The site on this target, an SRPBCC family protein from Planctomycetota, posed a problem of fitting side chains to a largely nonpolar surface of loops, strands and helix, interspersed with polar groups. The binder was a nanobody.

Target sequence: MKFVSGNIEVYRDMHVSCETVWNVITDTKRWIEWGPSIIAVDCKDRYIRKGVRGRVQTALGLWVHYEITGFDEGRYWSWRIFGIHATGHRIEQQEGDKCRLIFEMPLFAAPYAVVCKTALKRIAQIVEKRDIL

Starting nanobody: DVQLVESGGGVVQPGGSLRLSCVASGYTLSALLMGWYRQAPGKEREKVAHILFFGGKVYADSAKGRFTISRDESKNTVYLQMNSLRPEDTAAYYCRAYDAEEGKSYWGQGTLVTVSS

Predicted structure:
């Protein structure tokens, strides 16, 4: 866990291309596979971009609205959930053909870092262990 | 293992108020999502309210404007302030905690709320 300009960051290096990681994290149909707090997604757009709005169903069964507020194709996206700034998601190419996926969160959400570490592990399992069809 | 203990239920007249408490113990998790459900006799358990990890408060339509969820993070305690109670609010009220790290839910034993004349 790292403090950067009023944010907390957690990350994981994955032995795949950054394009592969990006395609998983921007595909709303796949969010339930790796988002530990999300059990359903309702969004007209399958792939996110700036300004896309939708709803996620929390693990307690209630729907909340989100909006994609930051989006830099192939590099970064962030969102607001229920009007509250939530996580940012950044990818960085690393040595040895690895992709670093970084989750950012506000300092007041420091306990959520555990959830983000779980999400990173699940994403790694998706991109490193499954055949791409 | 997490244990959840609800309290604050009772009998109240229509229009009255009650405050429910739920104390989580036995396991301290920074990622514990907590909320309230209820189950009327002969009906399925339904969602009432929960607090998002980032502090947002989410209510079912039946609770909006009348119920308020709040959290004391230092005590792992969640409250449900219920105002303007109606006979249809009569139910057993359950606290639920979700540990996103383990992907597991925990339920309390419930506290009974009866709204009648």
């Amino acid at each position: 866990m790292k403090f950067v300009s009023g944010n907390i960051e957690v990350y994981r290096d994955m032995h795949v291309s950054c394009e592969t990681v990006w395609n998983v994290i921007t595909d709303t149909k796949r969010w339930i596979e790796w988002g530990p707090s999300i059990i359903a997604v309702d969004c007209k757009d399958r792939y996110i971009r700036k300004g896309v709005r939708g709803r996620v169903q929390t693990a307690l069964g209630l729907w909340v609205h989100y909006e994609i507020t930051g989006f830099d194709e192939g590099r970064y996206w962030s969102w607001r959930i229920f009007g509250i700034h939530a996580t940012g998601h950044r990818i960085e190419q690393q040595e040895g053909d690895k992709c670093r996926l970084i989750f950012e969160m506000p300092l007041f959400a420091a306990p959520y870092a555990v959830v983000c570490k779980t999400a990173l592990k699940r994403i790694a399992q998706i991109v490193e262990k499954r055949d791409i069809l | 293992d997490v244990q959840l203990v609800e309290s604050g239920g009772g009998v109240v007249q229509p229009g009255g108020s009650l405050r429910l408490s739920c104390v989580a113990s036995g396991y301290t998790l920074s990622a514990l999502l907590m909320g309230w459900y209820r189950q009327a006799p002969g009906k399925e358990r339904e969602k009432v309210a929960h607090i998002l990890f980032f502090g947002g408060k989410v209510y079912a339509d039946s609770a909006k404007g009348r119920f308020t969820i709040s959290r004391d993070e230092s005590k792992n305690t969640v409250y449900l302030q219920m105002n303007s109670l109606r006979p249809e609010d009569t139910a057993a009220y359950y606290c639920r905690a979700y540990d996103a790290e383990e992907g597991k839910s925990y339920w309390g034993q419930g506290t009974l709320v009866t709204v009648s004349s």

All structures and binding effects were computed, not measured. Numbering is sequential along each chain, not an antibody scheme, and residues belong to the binder unless assigned to the target. Each mutant was built on and compared with the best design so far, called the reference.

## Mutant 1

H50Y/F53S/V58N/R96E altered three CDR2 residues and one in CDR3. H50 had hydrogen-bonded to target T58, F53 had touched target S37, Y112 and V115, V58 target L62 and V64, and R96 target L60. The binder was expected to bind far less tightly. No reliable pose emerged, possibly because polar replacements removed nonpolar packing.

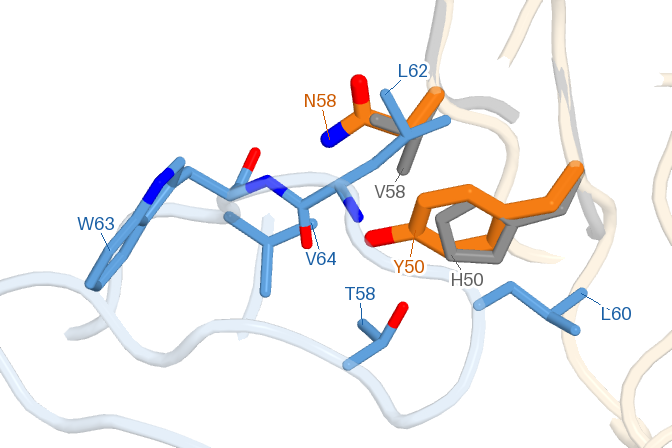
H50Y/V58N overlaid on the reference pose near target T58, L62 and V64, with old side chains gray, new ones orange and target residues blue. The close-ups each come from a single predicted structure, whose polar contacts are dashed; the discussion ignores those that don't recur across predictions.

## Mutant 2

H50Y/V58Y enlarged two residues that both lay against target L62. The predicted effect on binding was strongly unfavorable. The complex could not be modelled confidently; two tyrosines may have crowded this strand.

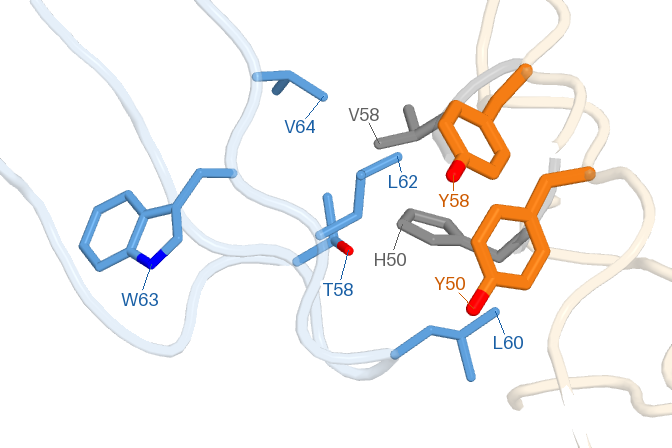
H50Y/V58Y beside target T58, L60, L62 and V64.

## Mutant 3

S30A/H50W/Y98K/A100Y spanned all three CDRs. S30 had touched target P111, H50 target T58, L60 and L62, and A100 target V115, while Y98 had hydrogen-bonded to the target's P36 backbone. The mutant ranked far below the reference for predicted binding. Its placement was uncertain, and as in both earlier mutants, a larger ring at 50 may have fitted poorly.

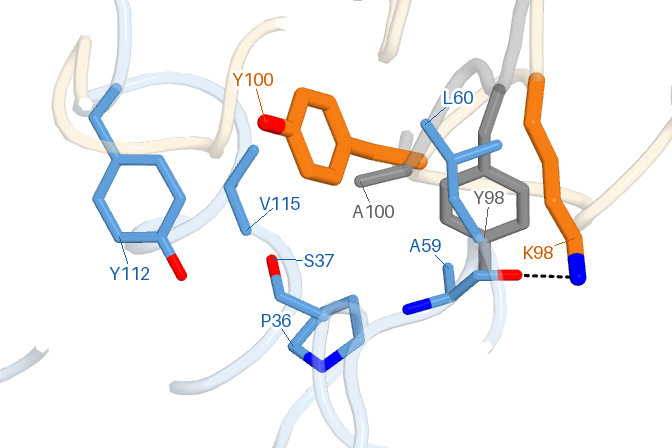
Y98K/A100Y near target P36, A59 and V115.

## Mutant 4

G35Y/V58I replaced a CDR1 glycine that grazed target L60 and the valine against target L62 and V64. Predicted affinity fell sharply, and no dependable pose remained. Isoleucine added only one carbon, so the tyrosine was the likelier source of strain, though neither was tested alone.

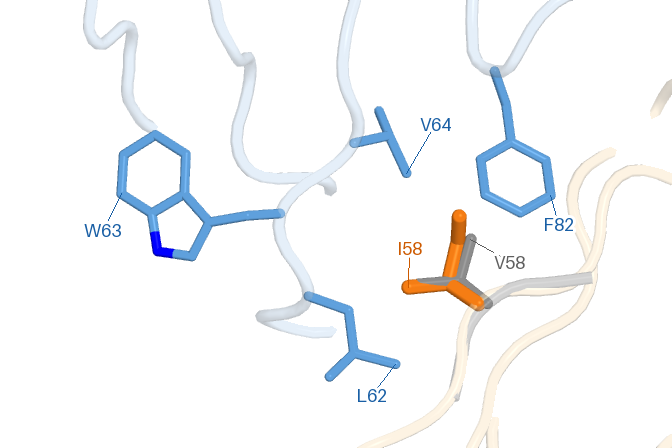
V58I overlaid on the reference pose near target L62, V64 and F82.

## Mutant 5

M34T/F54Y/R96D/Y98S changed residues by target L60 (R96 and, marginally, M34), A86, A109 and Y112 (F54), and P36 and A59 (Y98). Much weaker binding was expected. Without a credible pose, the cause stayed open, but shortening 96 and 98 plausibly uncovered the target's A59–L60 loop.

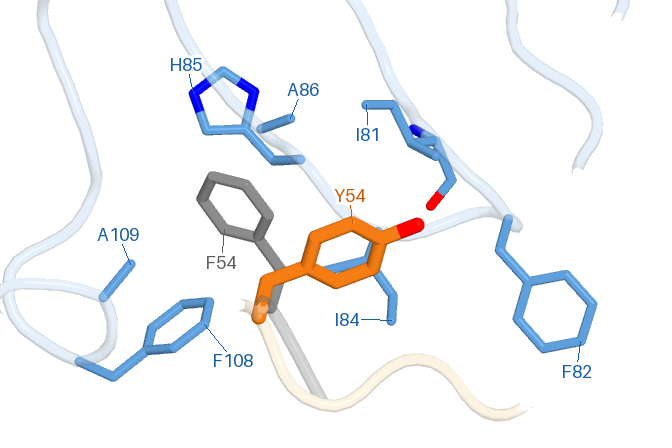
F54Y overlaid on the reference pose near target I84, A86 and A109.

## Mutant 6

L33F/G56V/A100P/G103S replaced L33, against target L60; G56, barely reaching target F82 and I84; A100, against target V115; and G103, which had no lasting contact. The computed verdict was favorable, and this mutant became the reference.

F33 kept target L60 and added S37 and Y112, while V56 packed against target F82 and I84. P100 covered target P36 and V115, and both its backbone and S103 hydrogen-bonded to target R122. Broader packing and the new polar bonds probably outweighed losses elsewhere, such as F53 leaving target V115, but no single mutation could be credited.

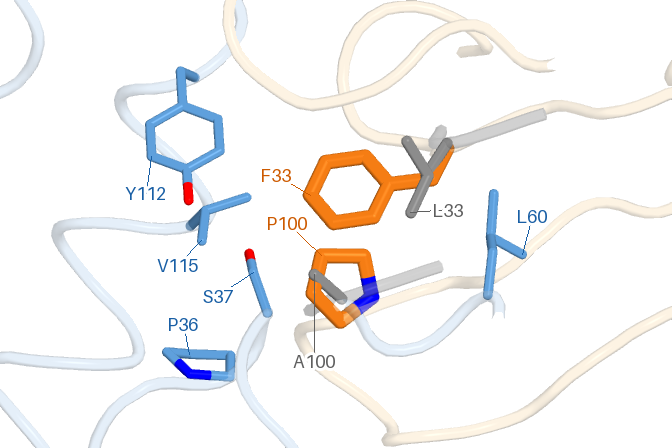
L33F/A100P among target P36, S37, L60, Y112 and V115.

## Mutant 7

In A31I/F53Y/V58N, A31 had skimmed target P111 and V115, F53 had met target I81 and Y112, and V58 target L62 and F82. The mutant placed well below the reference in predicted binding and lacked a trustworthy pose. The added hydroxyl and amide may have been costly to bury against these nonpolar partners.

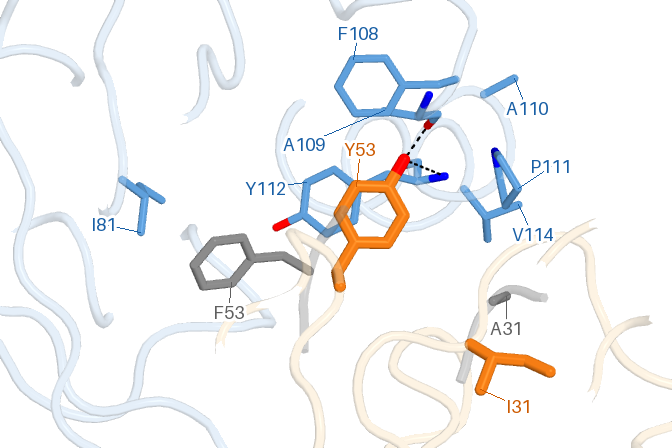
A31I/F53Y near target I81, P111 and Y112.

## Mutant 8

F53M/V58A/Y98P removed the rings contacting target I81 and Y112 (F53) and P36 and A59 (Y98), and trimmed the valine against target L62. Modelled affinity was greatly reduced, with the binding orientation unresolved. All three replacements were nonpolar, suggesting that shape mattered as well as hydrophobicity.

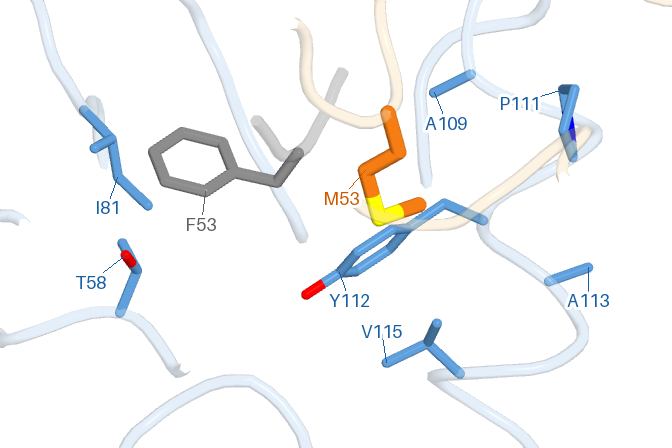
F53M overlaid on the reference pose near target I81, Y112 and V115.

## Mutant 9

F33V/V56Y/S103E revisited the contacts with target S37, L60 and Y112 (F33), F82 and I84 (V56), and R122 (S103). The binder was predicted to bind much less tightly, and no convincing complex formed. Glutamate could in principle pair with target R122, but shrinking 33 while enlarging 56 may have spoiled the fit.

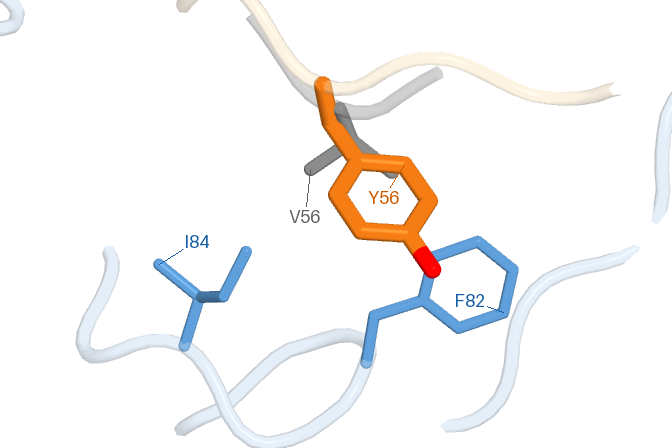
V56Y overlaid on the reference pose beside target F82 and I84.

## Mutant 10

L29V/A31L/L52E changed two CDR1 residues with little or no contact, and L52, which had rested on target T58 and L62. The prediction was favorable, and all three mutations were carried forward.

E52 hydrogen-bonded to target T58, touched target F82 and bonded through its backbone to target Y112. V29 and L31 made no persistent contact, while F33 shifted from target S37 and L60 toward V115. A carboxylate accepting the threonine's hydrogen bond was a plausible source of the gain, although CDR1 also rearranged.

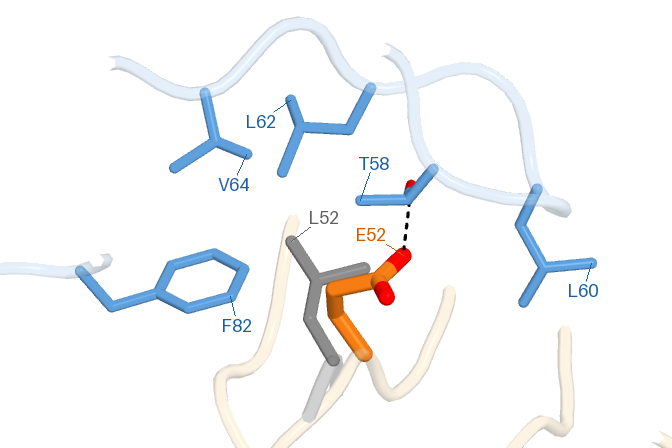
L52E beside target T58, L62 and F82.

## Mutant 11

L31K/F33L/V56I/E102R placed positive charges at two noncontacting positions and altered F33, against target Y112 and V115, and V56, against target F82. Its computed ranking was far beneath the reference, and its pose was indeterminate. The starting design had accommodated L33, so the ring's loss alone was an incomplete explanation.

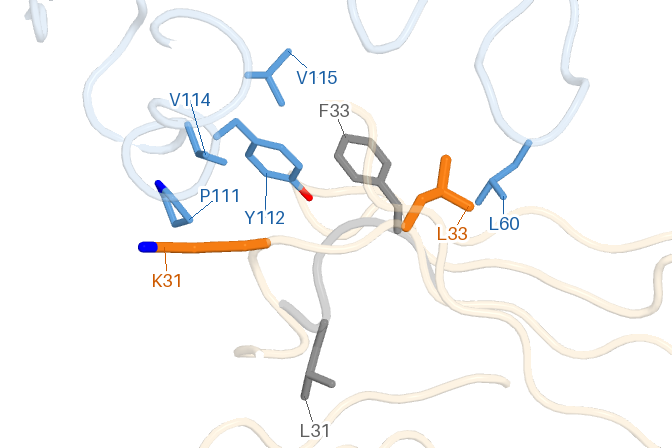
L31K/F33L overlaid on the reference pose near target P111, Y112 and V115.

## Mutant 12

F33L/E52P/F54L/E101D affected contacts with target Y112 and V115 (F33), T58 (E52), I84, A86, F108, A109 and Y112 (F54), and V114 (E101). Predicted affinity dropped steeply, leaving no well-defined pose. Proline could not preserve the side-chain bond to target T58, and two leucines probably covered less surface than the rings had.

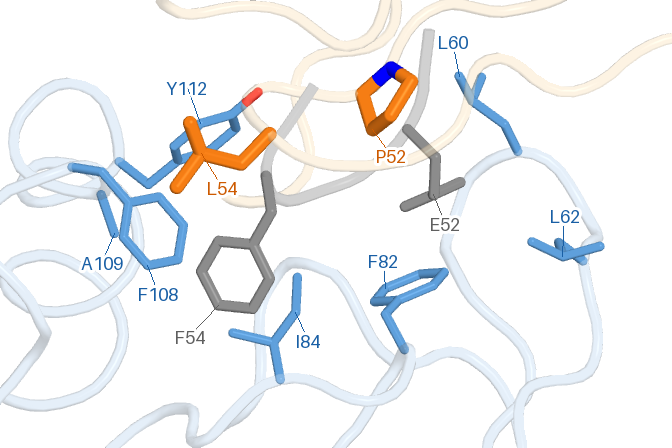
E52P/F54L overlaid on the reference pose near target F82, I84, A109 and Y112.

## Mutant 13

K57T/D99S/E102Y neutralized three CDR2 and CDR3 residues, none in steady contact with the target. The binder was expected to bind more tightly, making this the new reference.

The replacements made no steady contacts either. Instead, L31 gained target P111 and F33 gained target S37 and A59, while L32 left target P111 and both L32 and F33 left target Y112. The contacts did not explain the gain; an indirect effect on loop conformation or charge was possible.

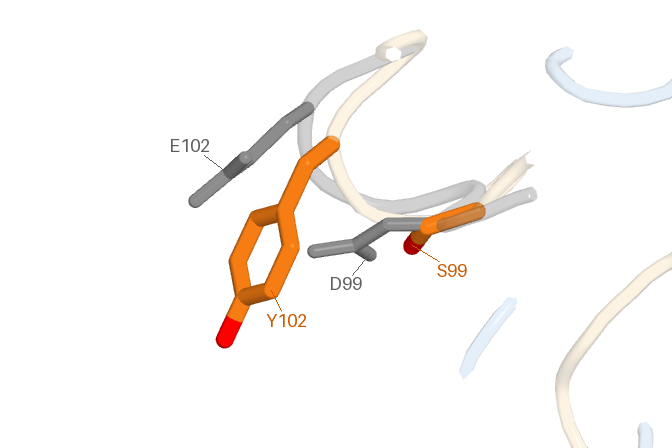
D99S/E102Y, with no target residue close enough to be drawn.

## Mutant 14

Y27I/F53W/Y98L exchanged aromatic residues at the fringe of target V114 (Y27), against target P111, Y112 and V115 (F53), and by target P36 and A59 (Y98). The modelled effect was markedly unfavorable, and the binder could not be placed with confidence. Tryptophan may have fitted the helix poorly, or leucine covered target A59 less well.

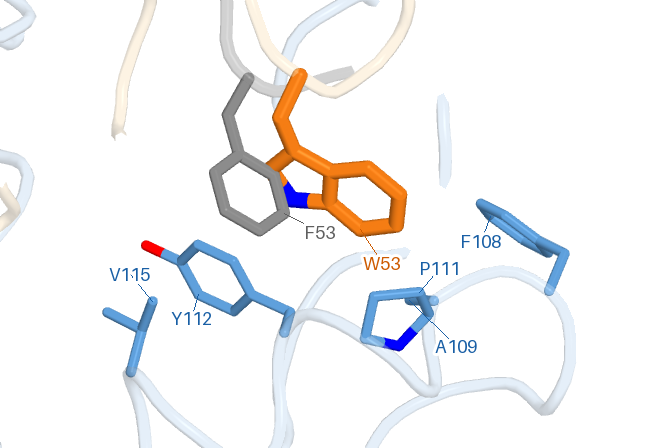
F53W overlaid on the reference pose near target P111, Y112 and V115.

## Mutant 15

E52L/Y98H/S99A replaced the hydrogen-bond partners of target T58 (E52) and the target's P36 backbone (Y98), plus the noncontacting S99. It ranked far lower than the reference for predicted binding.

L52 touched only target L62, H98 lay on target A59 and L60, and both hydrogen bonds disappeared, as did one from framework K47 to the target's L60 backbone. Together with mutant 10, this suggested that the bond to target T58 was valuable, although histidine's polarity at 98 may also have contributed.

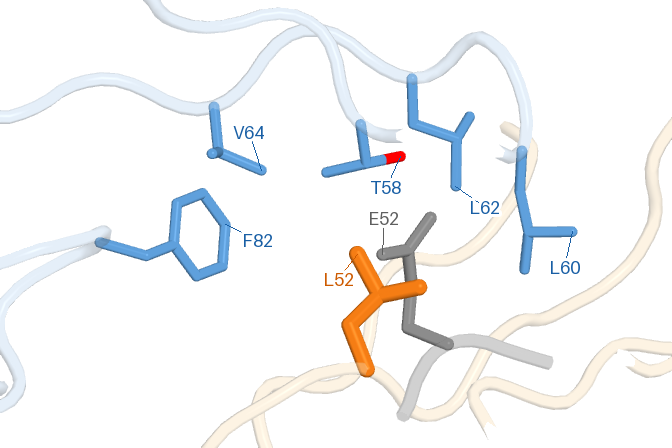
E52L beside target T58, L60 and L62.

## Mutant 16

F33P/G35P/F53R/P100L changed residues at target S37, A59 and L60 (F33), the edge of L60 (G35), P111, Y112 and V115 (F53), and P36 and V115 (P100). Computed affinity was much reduced, with no secure pose. Two prolines may have distorted the binder's strand, and arginine would have brought charge to a nonpolar patch.

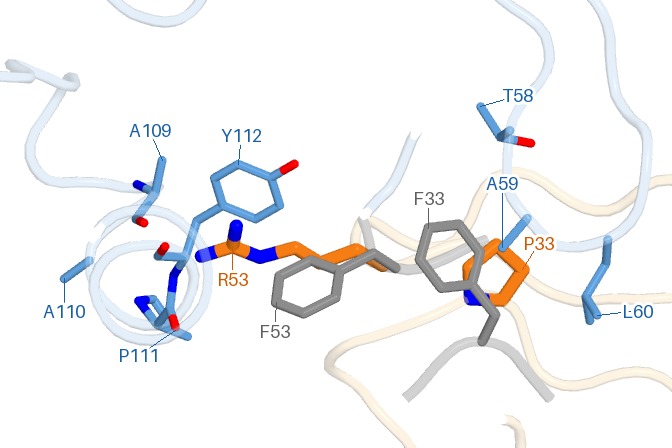
F33P/F53R overlaid on the reference pose near target A59, L60, P111 and Y112.

## Mutant 17

T28S/Y98F trimmed a noncontacting CDR1 threonine and removed the hydroxyl from Y98, which had touched target A59 and hydrogen-bonded to the target's P36 backbone. Tighter binding was predicted, and both mutations were retained.

F98 kept target A59 without the hydrogen bond, and S28 remained out of contact. The bond was therefore dispensable here, perhaps because it had not repaid the cost of desolvating the hydroxyl, although T28S could have contributed to the gain.

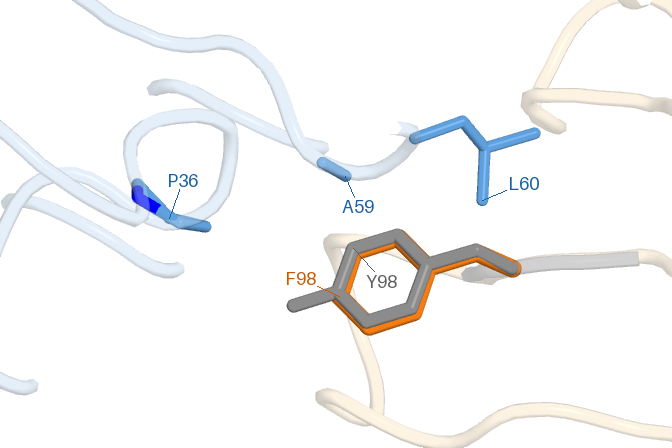
Y98F near target P36, A59 and L60.

## Final design and site preferences

Mutant 17, which accumulated the mutations of mutants 6, 10 and 13, was the best overall. It ranked far above the start for predicted binding and had a confidently modelled interface.

Final sequence: DVQLVESGGGVVQPGGSLRLSCVASGYSVSLLFMGWYRQAPGKEREKVAHIEFFGVTVYADSAKGRFTISRDESKNTVYLQMNSLRPEDTAAYYCRAFSPEYSKSYWGQGTLVTVSS

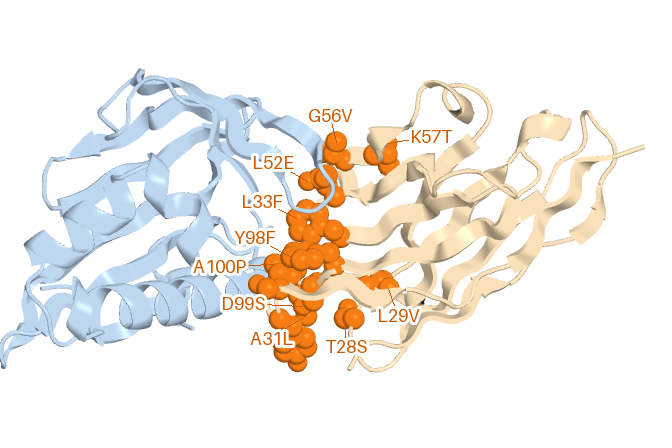
The final complex, with the target pale blue, the binder pale orange and side chains differing from the start as orange spheres.

The predictions favored phenylalanines over the nonpolar patches: F33 and F98 at the target's A59–L60 loop, F53 against target P111, Y112 and V115, and F54 against target A109 and Y112. Compact nonpolar residues completed the packing, with L31 on target P111, V58 on target L62, and P100 on target P36 and V115. Polar groups were favored where they had partners: E52 with target T58, S103 with target R122, and K47 with the target's L60 backbone. H50 and R96 lay against target L60 and E101 against target V114, while neutral residues were preferred at the noncontacting positions 57, 99 and 102.

The predictions disfavored mutants with larger rings at 50, any tested replacement of G35, F53, F54 or V58, acids at 96, loss of E52, or residues other than phenylalanine or tyrosine at 98. Because mutations always came in groups, these preferences applied to combinations and remained inferences for any single position.